Student: The target is bacterial ribosome-binding factor A: MANTLRVEKITAEILRALSEILRTEVHDLRVAEHFGSITRVDLTRDLRHATVYISVFGDQESQKAFMDGLASARGFIRSELGRRVRLRHIPDLHFKLDLSLEKGAQVISLIENLRSQGQL

The starting binder is: SKRKEELKKIEKIFKEFFEVLLLLLALRRAAAADDDDEDEAAAKAAYDKETAKVFHENFTEQLKRRQ

Co-folded model of the target and the binder:
């Protein structure tokens, strides 16, 4: 088991590498034609599993398309990760949709509207 | 043009999402502060800084490709 400091450092390397891979090497149009970004990577302490949280701009159809494209390319993405990051074992990748940015933006917009109305 | 207007809308939404990302990262650090020592807190802060940087760079590059 790696300690917390090593896990965080490796996770940052994975985050950067995966972001580049998604942007430059995944050519599935469901991925390439949509705006998607990694918001978080959680790596287990044994370094065997990485959960990759993805924020996708757009409606539910765009979100589903992006996530389906990632799932289809998972094996390729994992292989590319192994080429870019020096790891004894390349973690299994688990892609999950992250709606927190969208929800947070909605809450902030609501608060701003309420303040505007209160000033009248 | 219509394309420039669409890219401006996307950029506005990105700025809102980026602000929310920064807020959520800050809240996560505050919620965990009692459990972390100084070295762990520094490592997690560095990871959060990298997350924000990568998110911003990724959007900038994707926007460039669509111009």
């Amino acid at each position: 088991m790696a300690n917390t400091l090593r896990v965080e450092k490796i996770t940052a390397e994975i985050l950067r590498a995966l972001s580049e891979i998604l942007r430059t090497e995944v050519h599935d149009l469901r991925v390439a034609e949509h705006f998607g970004s990694i918001t978080r990577v959680d790596l287990t302490r044994d370094l065997r599993h990485a959960t990759v949280y993805i924020s996708v701009f757009g409606d539910q159809e765009s979100q589903k398309a992006f996530m389906d494209g990632l799932a289809s390319a998972r094996g390729f993405i994992r292989s590319e990760l192994g080429r870019r990051v020096r790891l004894r074992h390349i973690p299994d990748l688990h892609f999950k949709l992250d709606l927190s940015l969208e929800k947070g933006a909605q809450v902030i917009s609501l608060i701003e509207n309420l303040r505007s109305q209160g000033q009248l | 043009s219509k394309r420039k207007e669409e890219l401006k809308k996307i950029e506005k939404i990105f700025k809102e999402f980026f602000e929310v990302l920064l807020l959520l990262l800050a809240l996560r650090r505050a919620a965990a502060a009692d459990d972390d020592d100084e070295d762990e807190a520094a490592a997690k802060a560095a990871y959060d800084k990298e997350t924000a940087k990568v998110f911003h760079e990724n959007f900038t590059e994707q926007l460039k490709r669509r111009q």

All structures and outcomes here are computed predictions and may not reflect real binding.

Does the binder swap Gln62→Arg impair binding?

Tutor: Yes, predicted binding is badly impaired. On the binder's second helix, Gln62 lies against target Phe35 and hydrogen-bonds to the Gly36 backbone. The longer arginine keeps Phe35 but bonds to the backbone of Ala32 and His34 instead. Binder Asp39 and Val54 also lose their contacts, so the helix may sit less well.

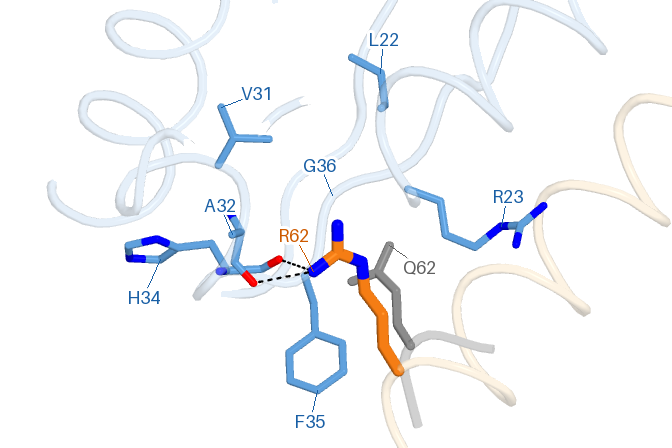
Gln62→Arg near Ala32, His34, Phe35 and Gly36, with the old side chain gray, the new one orange and target residues blue. Each close-up shows one of several predicted models, with close polar atoms joined by dashes; some don't hold up in repeat predictions, and the text doesn't count them.

Student: Do Thr51→Ile and Phe55→Asn make the association less stable?

Tutor: Yes, the modelled association is much less stable. Ile51, midway along the second helix, adds target Leu15 to its Thr39 contact. Asn55 hydrogen-bonds to target Ser37 and the Ile38 backbone, but gives up the ring's packing on Thr39 and Leu101. Those bonds may be poor compensation, though the two swaps cannot be separated here.

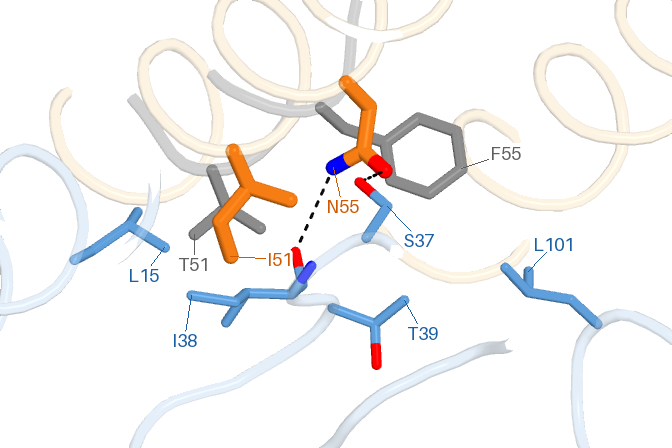
Phe55→Asn and Thr51→Ile with target Leu15, Ser37, Ile38, Thr39 and Leu101.

Student: Do Phe17→Leu and Leu63→Ile give the target a stronger partner?

Tutor: No, a far weaker one is predicted. On the first helix, Phe17 covers target Leu101, Glu102 and Ala105. The smaller leucine picks up Phe57 but loses Ala105, while Ile63 moves closer to target Phe35. Lost ring surface is one possible cause.

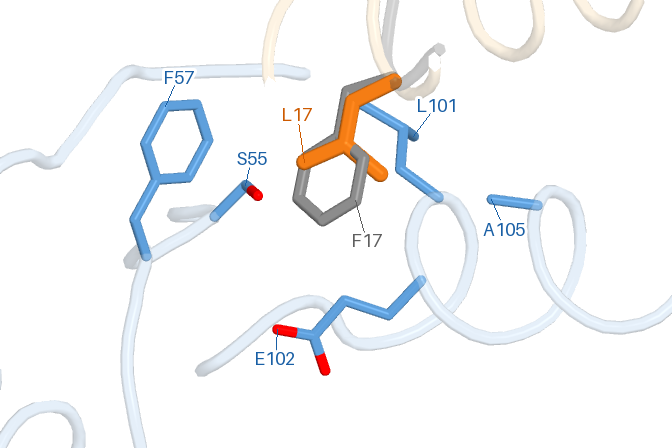
Phe17→Leu among target Phe57, Leu101, Glu102 and Ala105.

Student: Do Phe59→Lys, Gln62→Tyr and Arg66→Met impair binding?

Tutor: Yes, severely, in the prediction. All three positions originally surround target Phe35. Tyr62 preserves the glutamine's contacts, but Lys59 finds no lasting partner, and Met66 only grazes Phe35 and cannot make arginine's hydrogen bonds to the target backbone. Together they probably loosen the hold on this loop.

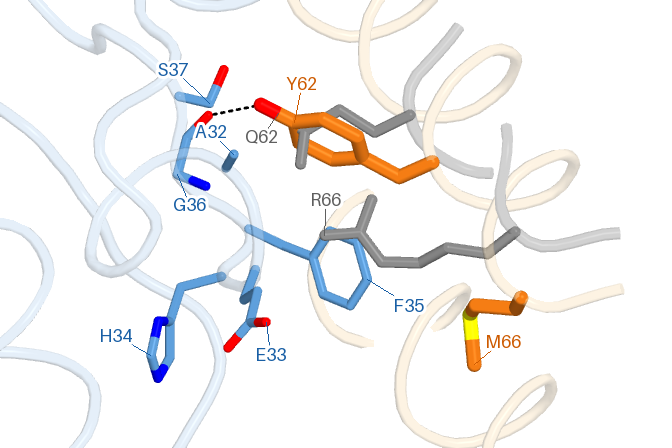
Gln62→Tyr and Arg66→Met beside the target stretch from Ala32 to Ser37.

Student: Do Ile13→Gln and Asp35→Glu make the association less stable?

Tutor: No, it is predicted to become more stable, and this candidate is now the running best. Ile13, on the first helix, has no persistent target contact, whereas glutamine rests on target Phe57 and hydrogen-bonds to the Gly58 backbone. Binder Leu7 and Leu63 also settle against Phe35. Position 35, in the binder's loop, stays clear of the target, so Gln13 is the likelier contributor.

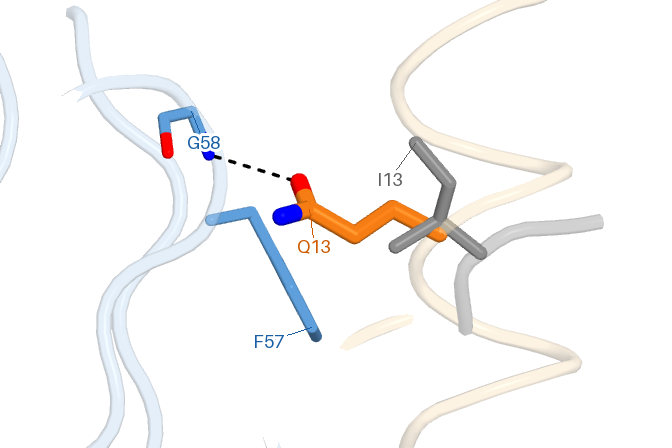
Ile13→Gln beside target Phe57 and Gly58.

Student: Do Phe55→Gly and Glu61→Asp make a stronger partner than the running best?

Tutor: No, a much weaker one is expected, and the binder cannot be placed reliably. Phe55 normally spans target Ser37, Thr39, Phe57 and Leu101, while Glu61 lies along Arg23. Glycine removes that ring and tends to destabilize helices, and aspartate has a shorter reach. Either could contribute.

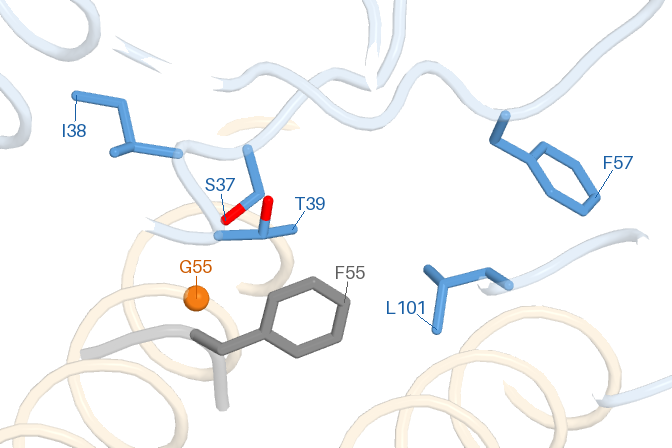
Phe55→Gly with target Ser37, Thr39, Phe57 and Leu101.

Student: Do Lys44→Glu and Leu63→Ile impair binding?

Tutor: No, predicted binding is left intact, so the running best stands. Lys44, early in the second helix, touches target Glu8. Glutamate brings a like charge nearby, but its backbone hydrogen-bonds to Glu8. Ile63 meets Phe35 just as leucine does, which casts more suspicion on Leu17 in the earlier pairing.

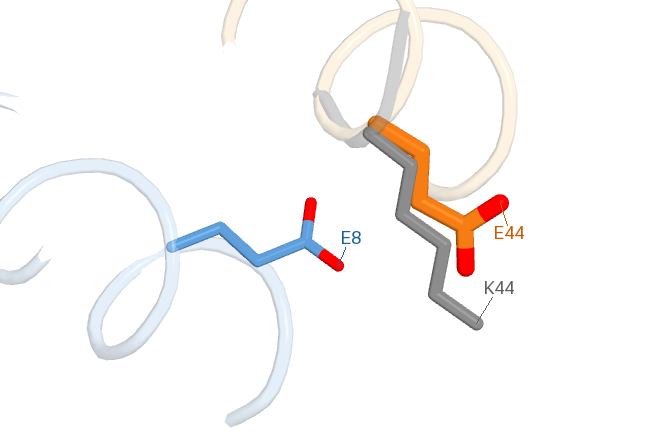
Lys44→Glu next to target Glu8.

Student: Do Phe55→Thr and Gln62→Tyr make the association less stable?

Tutor: Yes, far less stable in the model, with no trustworthy binding arrangement. Threonine is probably too small to bridge the target's strands and Leu101 as Phe55 does. Tyrosine also replaces a glutamine nestled against target Arg23 and Phe35, so the cause remains uncertain.

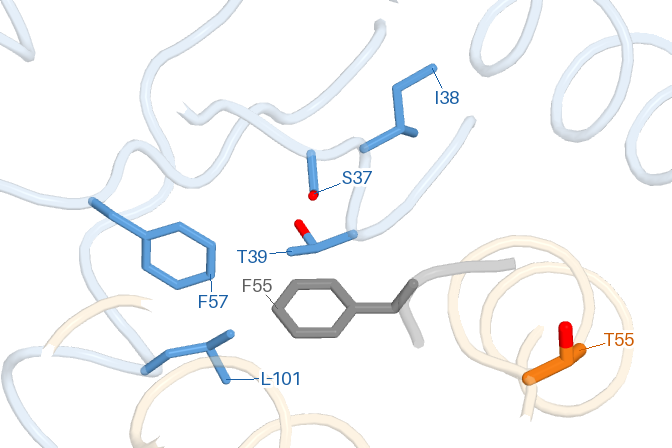
Phe55→Thr, laid onto the earlier design's pose, near target Ser37, Thr39, Phe57 and Leu101.

Student: Do Phe17→Tyr and Phe59→Met give the target a stronger partner?

Tutor: No, an equivalent one is predicted, and neither swap is kept. Tyr17 retains the ring and its contacts with target Phe57, Leu101, Glu102 and Ala105. Met59 still touches Phe35 and Phe57 and adds Ser37, suggesting that a flexible hydrophobic chain can serve there.

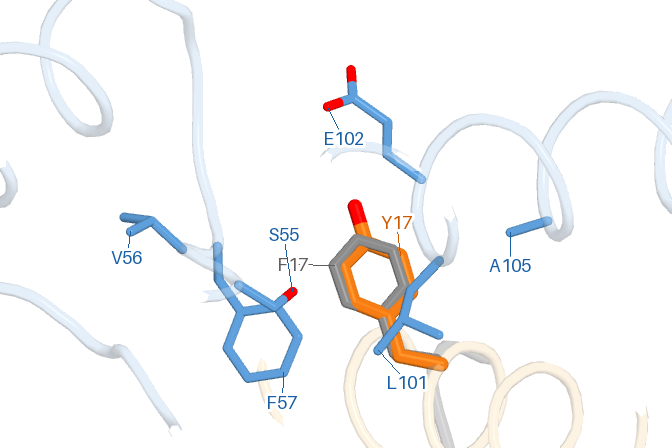
Phe17→Tyr among target Phe57, Leu101, Glu102 and Ala105.

Student: Do Gln13→Val and Phe59→Arg impair binding?

Tutor: Yes, predicted binding suffers greatly, and the binder's placement becomes uncertain. Valine cannot make the side-chain hydrogen bond that glutamine offers target Gly58. Arginine puts a charge where Phe59 meets the nonpolar rings of target Phe35 and Phe57. Both plausibly hurt.

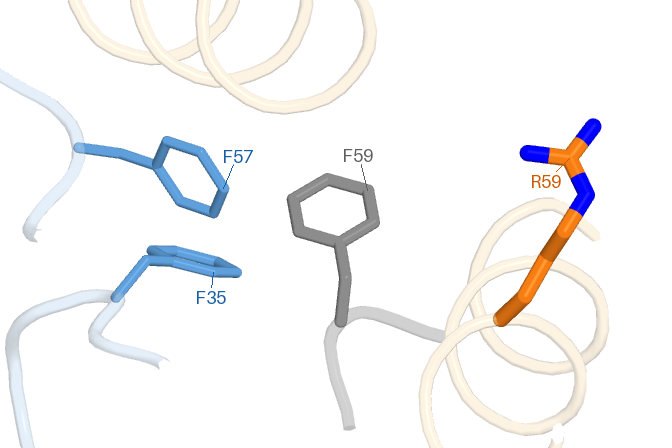
Phe59→Arg, laid onto the earlier design's pose, with target Phe35 and Phe57.

Student: Does Lys44→Glu alone make the association less stable?

Tutor: No, computed stability is about the same, and the running best is unchanged. Again, lysine's contact with target Glu8 gives way to a backbone hydrogen bond and neighboring negative charges. This position seems to tolerate either charge.

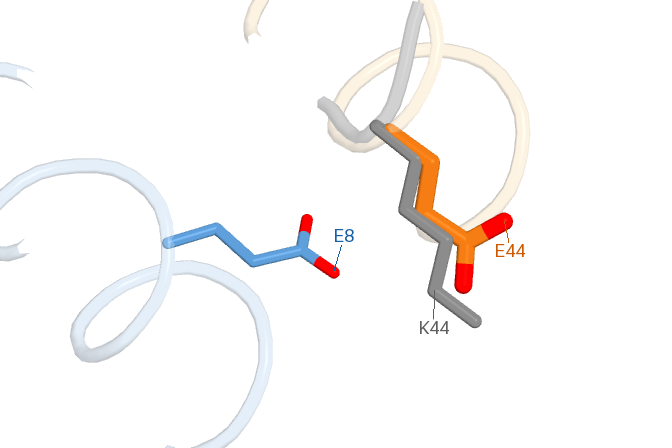
Lys44→Glu beside target Glu8.

Student: Do Val20→Ile, Leu24→Tyr and Gln62→Arg make a stronger partner?

Tutor: No, a far weaker one is predicted, without a dependable pose. On the first helix, Val20 fits against target Leu101, Gly104 and Ala105, while Leu24 just brushes Ser100 and Leu101. Larger side chains may crowd that target helix, but Arg62 has already fared poorly alone and could also be responsible.

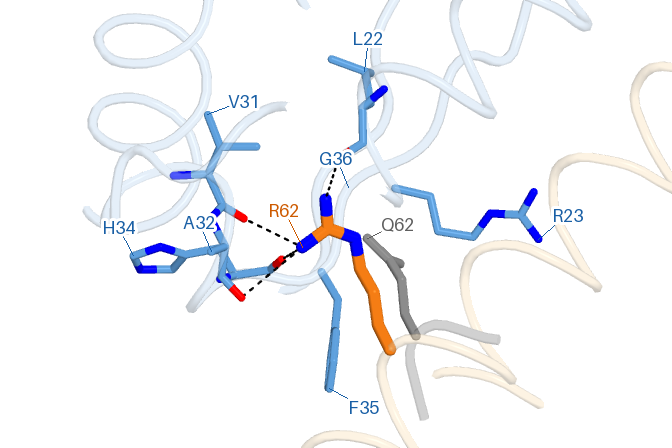
Gln62→Arg near target Leu22, Arg23, His34, Phe35 and Gly36.

Student: Does Phe55→Leu impair binding?

Tutor: Yes, the predicted loss is large. Leucine keeps target Thr39 but loses Ser37, Phe57 and Leu101. This single swap suggests that hydrophobicity is not enough and that the ring's breadth matters, which fits the candidates carrying asparagine, glycine and threonine here.

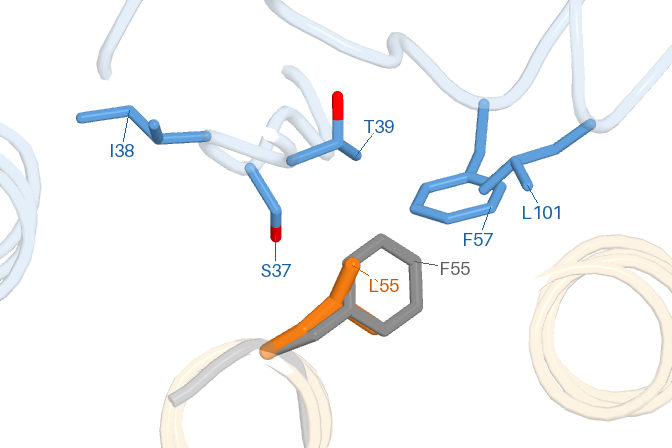
Phe55→Leu with target Ser37, Thr39, Phe57 and Leu101.

Student: Does Asp39→Glu make the association less stable?

Tutor: No, modelled stability hardly changes, so the swap is not kept. At the start of the second helix, aspartate skims target Leu5, and the longer glutamate rests against it. This peripheral contact apparently adds little.

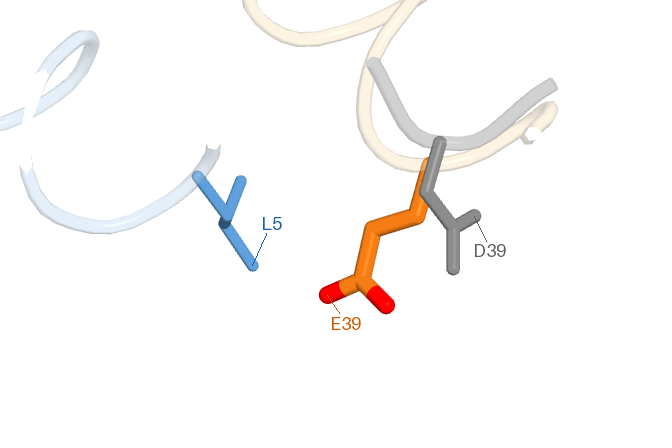
Asp39→Glu beside target Leu5.

Student: Do Lys44→Glu, Asn58→Asp and Gln62→Arg give the target a stronger partner?

Tutor: Yes, a stronger one is predicted, and all three enter the running best. Asp58 keeps asparagine's hydrogen bond to target Ser37 and trades the one to Gly36 for a salt bridge with Arg23. Arg62 still lies against Arg23 and Phe35, reaches target Phe66, and hydrogen-bonds to the backbone of Leu22, His34 and Gly36. Glu44 behaves as before.

Since Glu44 alone is neutral and Arg62 hurts the starting binder, Asp58 may be what lets an arginine sit beside positively charged Arg23. No candidate tests Asp58 alone, however.

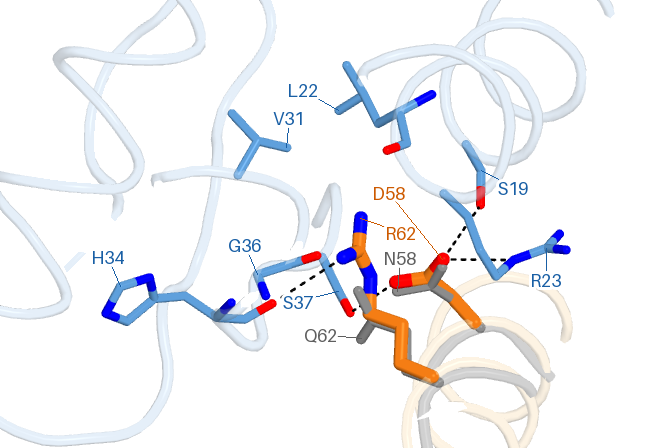
Gln62→Arg and Asn58→Asp with target Leu22, Arg23, His34, Gly36 and Ser37.

Student: Do Leu7→Phe, Ile10→Leu and Phe59→Trp impair binding?

Tutor: Yes, predicted binding is greatly impaired. On the first helix, position 7 loses target Phe35 and position 10 loses Phe57. Trp59 keeps both and adds Ser37, but binder Gln13 loses its hydrogen bond to Gly58. The reshaped hydrophobic cluster seems to fit less well, with no single swap clearly responsible.

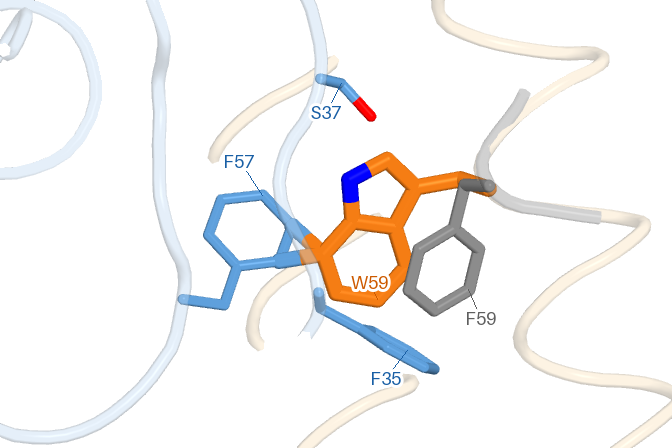
Phe59→Trp with target Phe35, Ser37 and Phe57.

Student: Do Phe14→Met, Glu61→Tyr and Arg62→Phe make the association less stable?

Tutor: Yes, much less stable by prediction. Met14 still touches target Phe57, and Tyr61 still touches Arg23, though without a complementary charge. Phe62 retains only Phe35, as its ring cannot replace arginine's hydrogen bonds. Losing these polar interactions is a likely explanation.

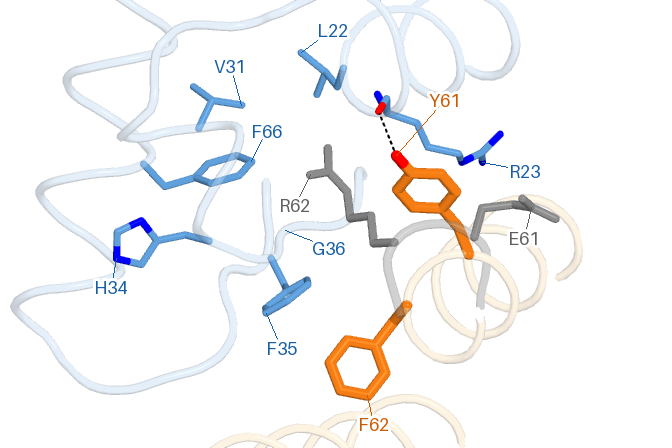
Arg62→Phe and Glu61→Tyr near target Leu22, Arg23, His34, Phe35 and Gly36.

Student: Does Thr51→Ala make a stronger partner than the running best?

Tutor: Yes, a stronger one is predicted, and it becomes the running best. Both side chains only graze target Leu15 and Thr39, so their own contacts do not explain the gain. Nearby, binder Tyr47 now leans on target Arg40, Asp48 forms a salt bridge with it, and Glu44 leaves Glu8. Small, helix-favoring alanine may let the second helix settle better.

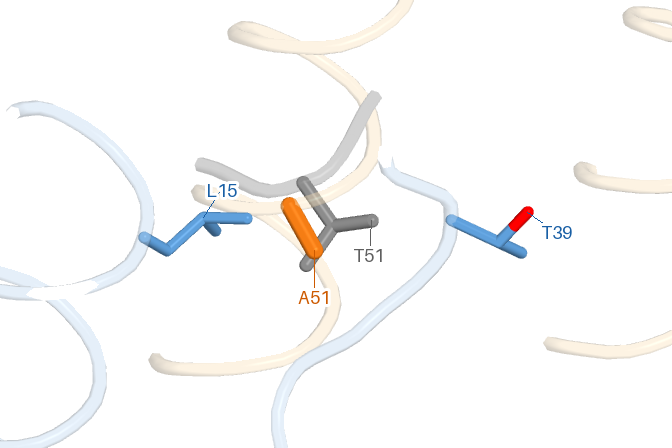
Thr51→Ala beside target Leu15 and Thr39.

Student: Which design is best overall?

Tutor: That last candidate, carrying Ile13→Gln, Asp35→Glu, Lys44→Glu, Thr51→Ala, Asn58→Asp and Gln62→Arg. Its interface is confidently modelled, and it is predicted to bind far better than the start.

Its sequence is: SKRKEELKKIEKQFKEFFEVLLLLLALRRAAAADEDDEDEAAAEAAYDKEAAKVFHEDFTERLKRRQ

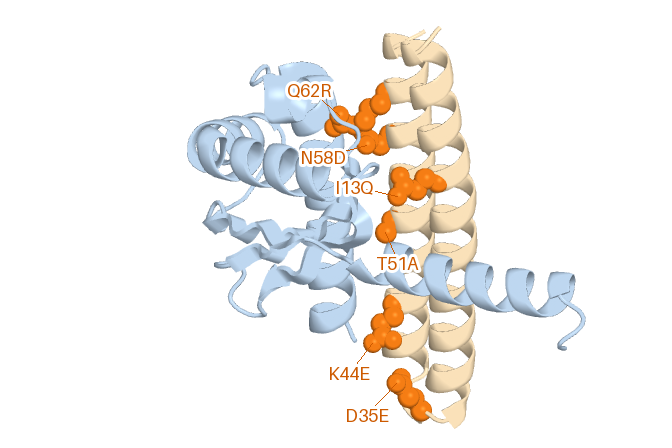
The whole final complex, with the target pale blue, the binder pale orange and side chains that differ from the start as orange spheres.

Student: What does this target want from a binder?

Tutor: The predictions favor a hydrophobic center: phenylalanine at binder position 55, an aromatic ring at 17, and Val20 and Leu21 against the target helix bearing Leu101. Around target Phe35 and Phe57, they favor Leu7, Ile10 and Phe14, with phenylalanine or methionine at 59 and leucine or isoleucine at 63.

Around that center, they favor polar groups that reach a partner: Gln13 for the target's Gly58 backbone, Asp58 together with Arg62 near target Arg23, and Arg66 for the loop backbone. Further along, binder Tyr47 lies across target Thr11, Ala12 and Leu15, while Asp48 and Glu50 pair with target Arg40 and Arg16. Alanine suits position 51, and positions 39 and 44 appear tolerant.

They argue against shrinking Phe55 or installing Arg62 alone. Less certainly, because these swaps come in groups, they discourage leucine at 17, positive charge at 59, phenylalanine at 62 and extra bulk at 7, 20, 24 or 59.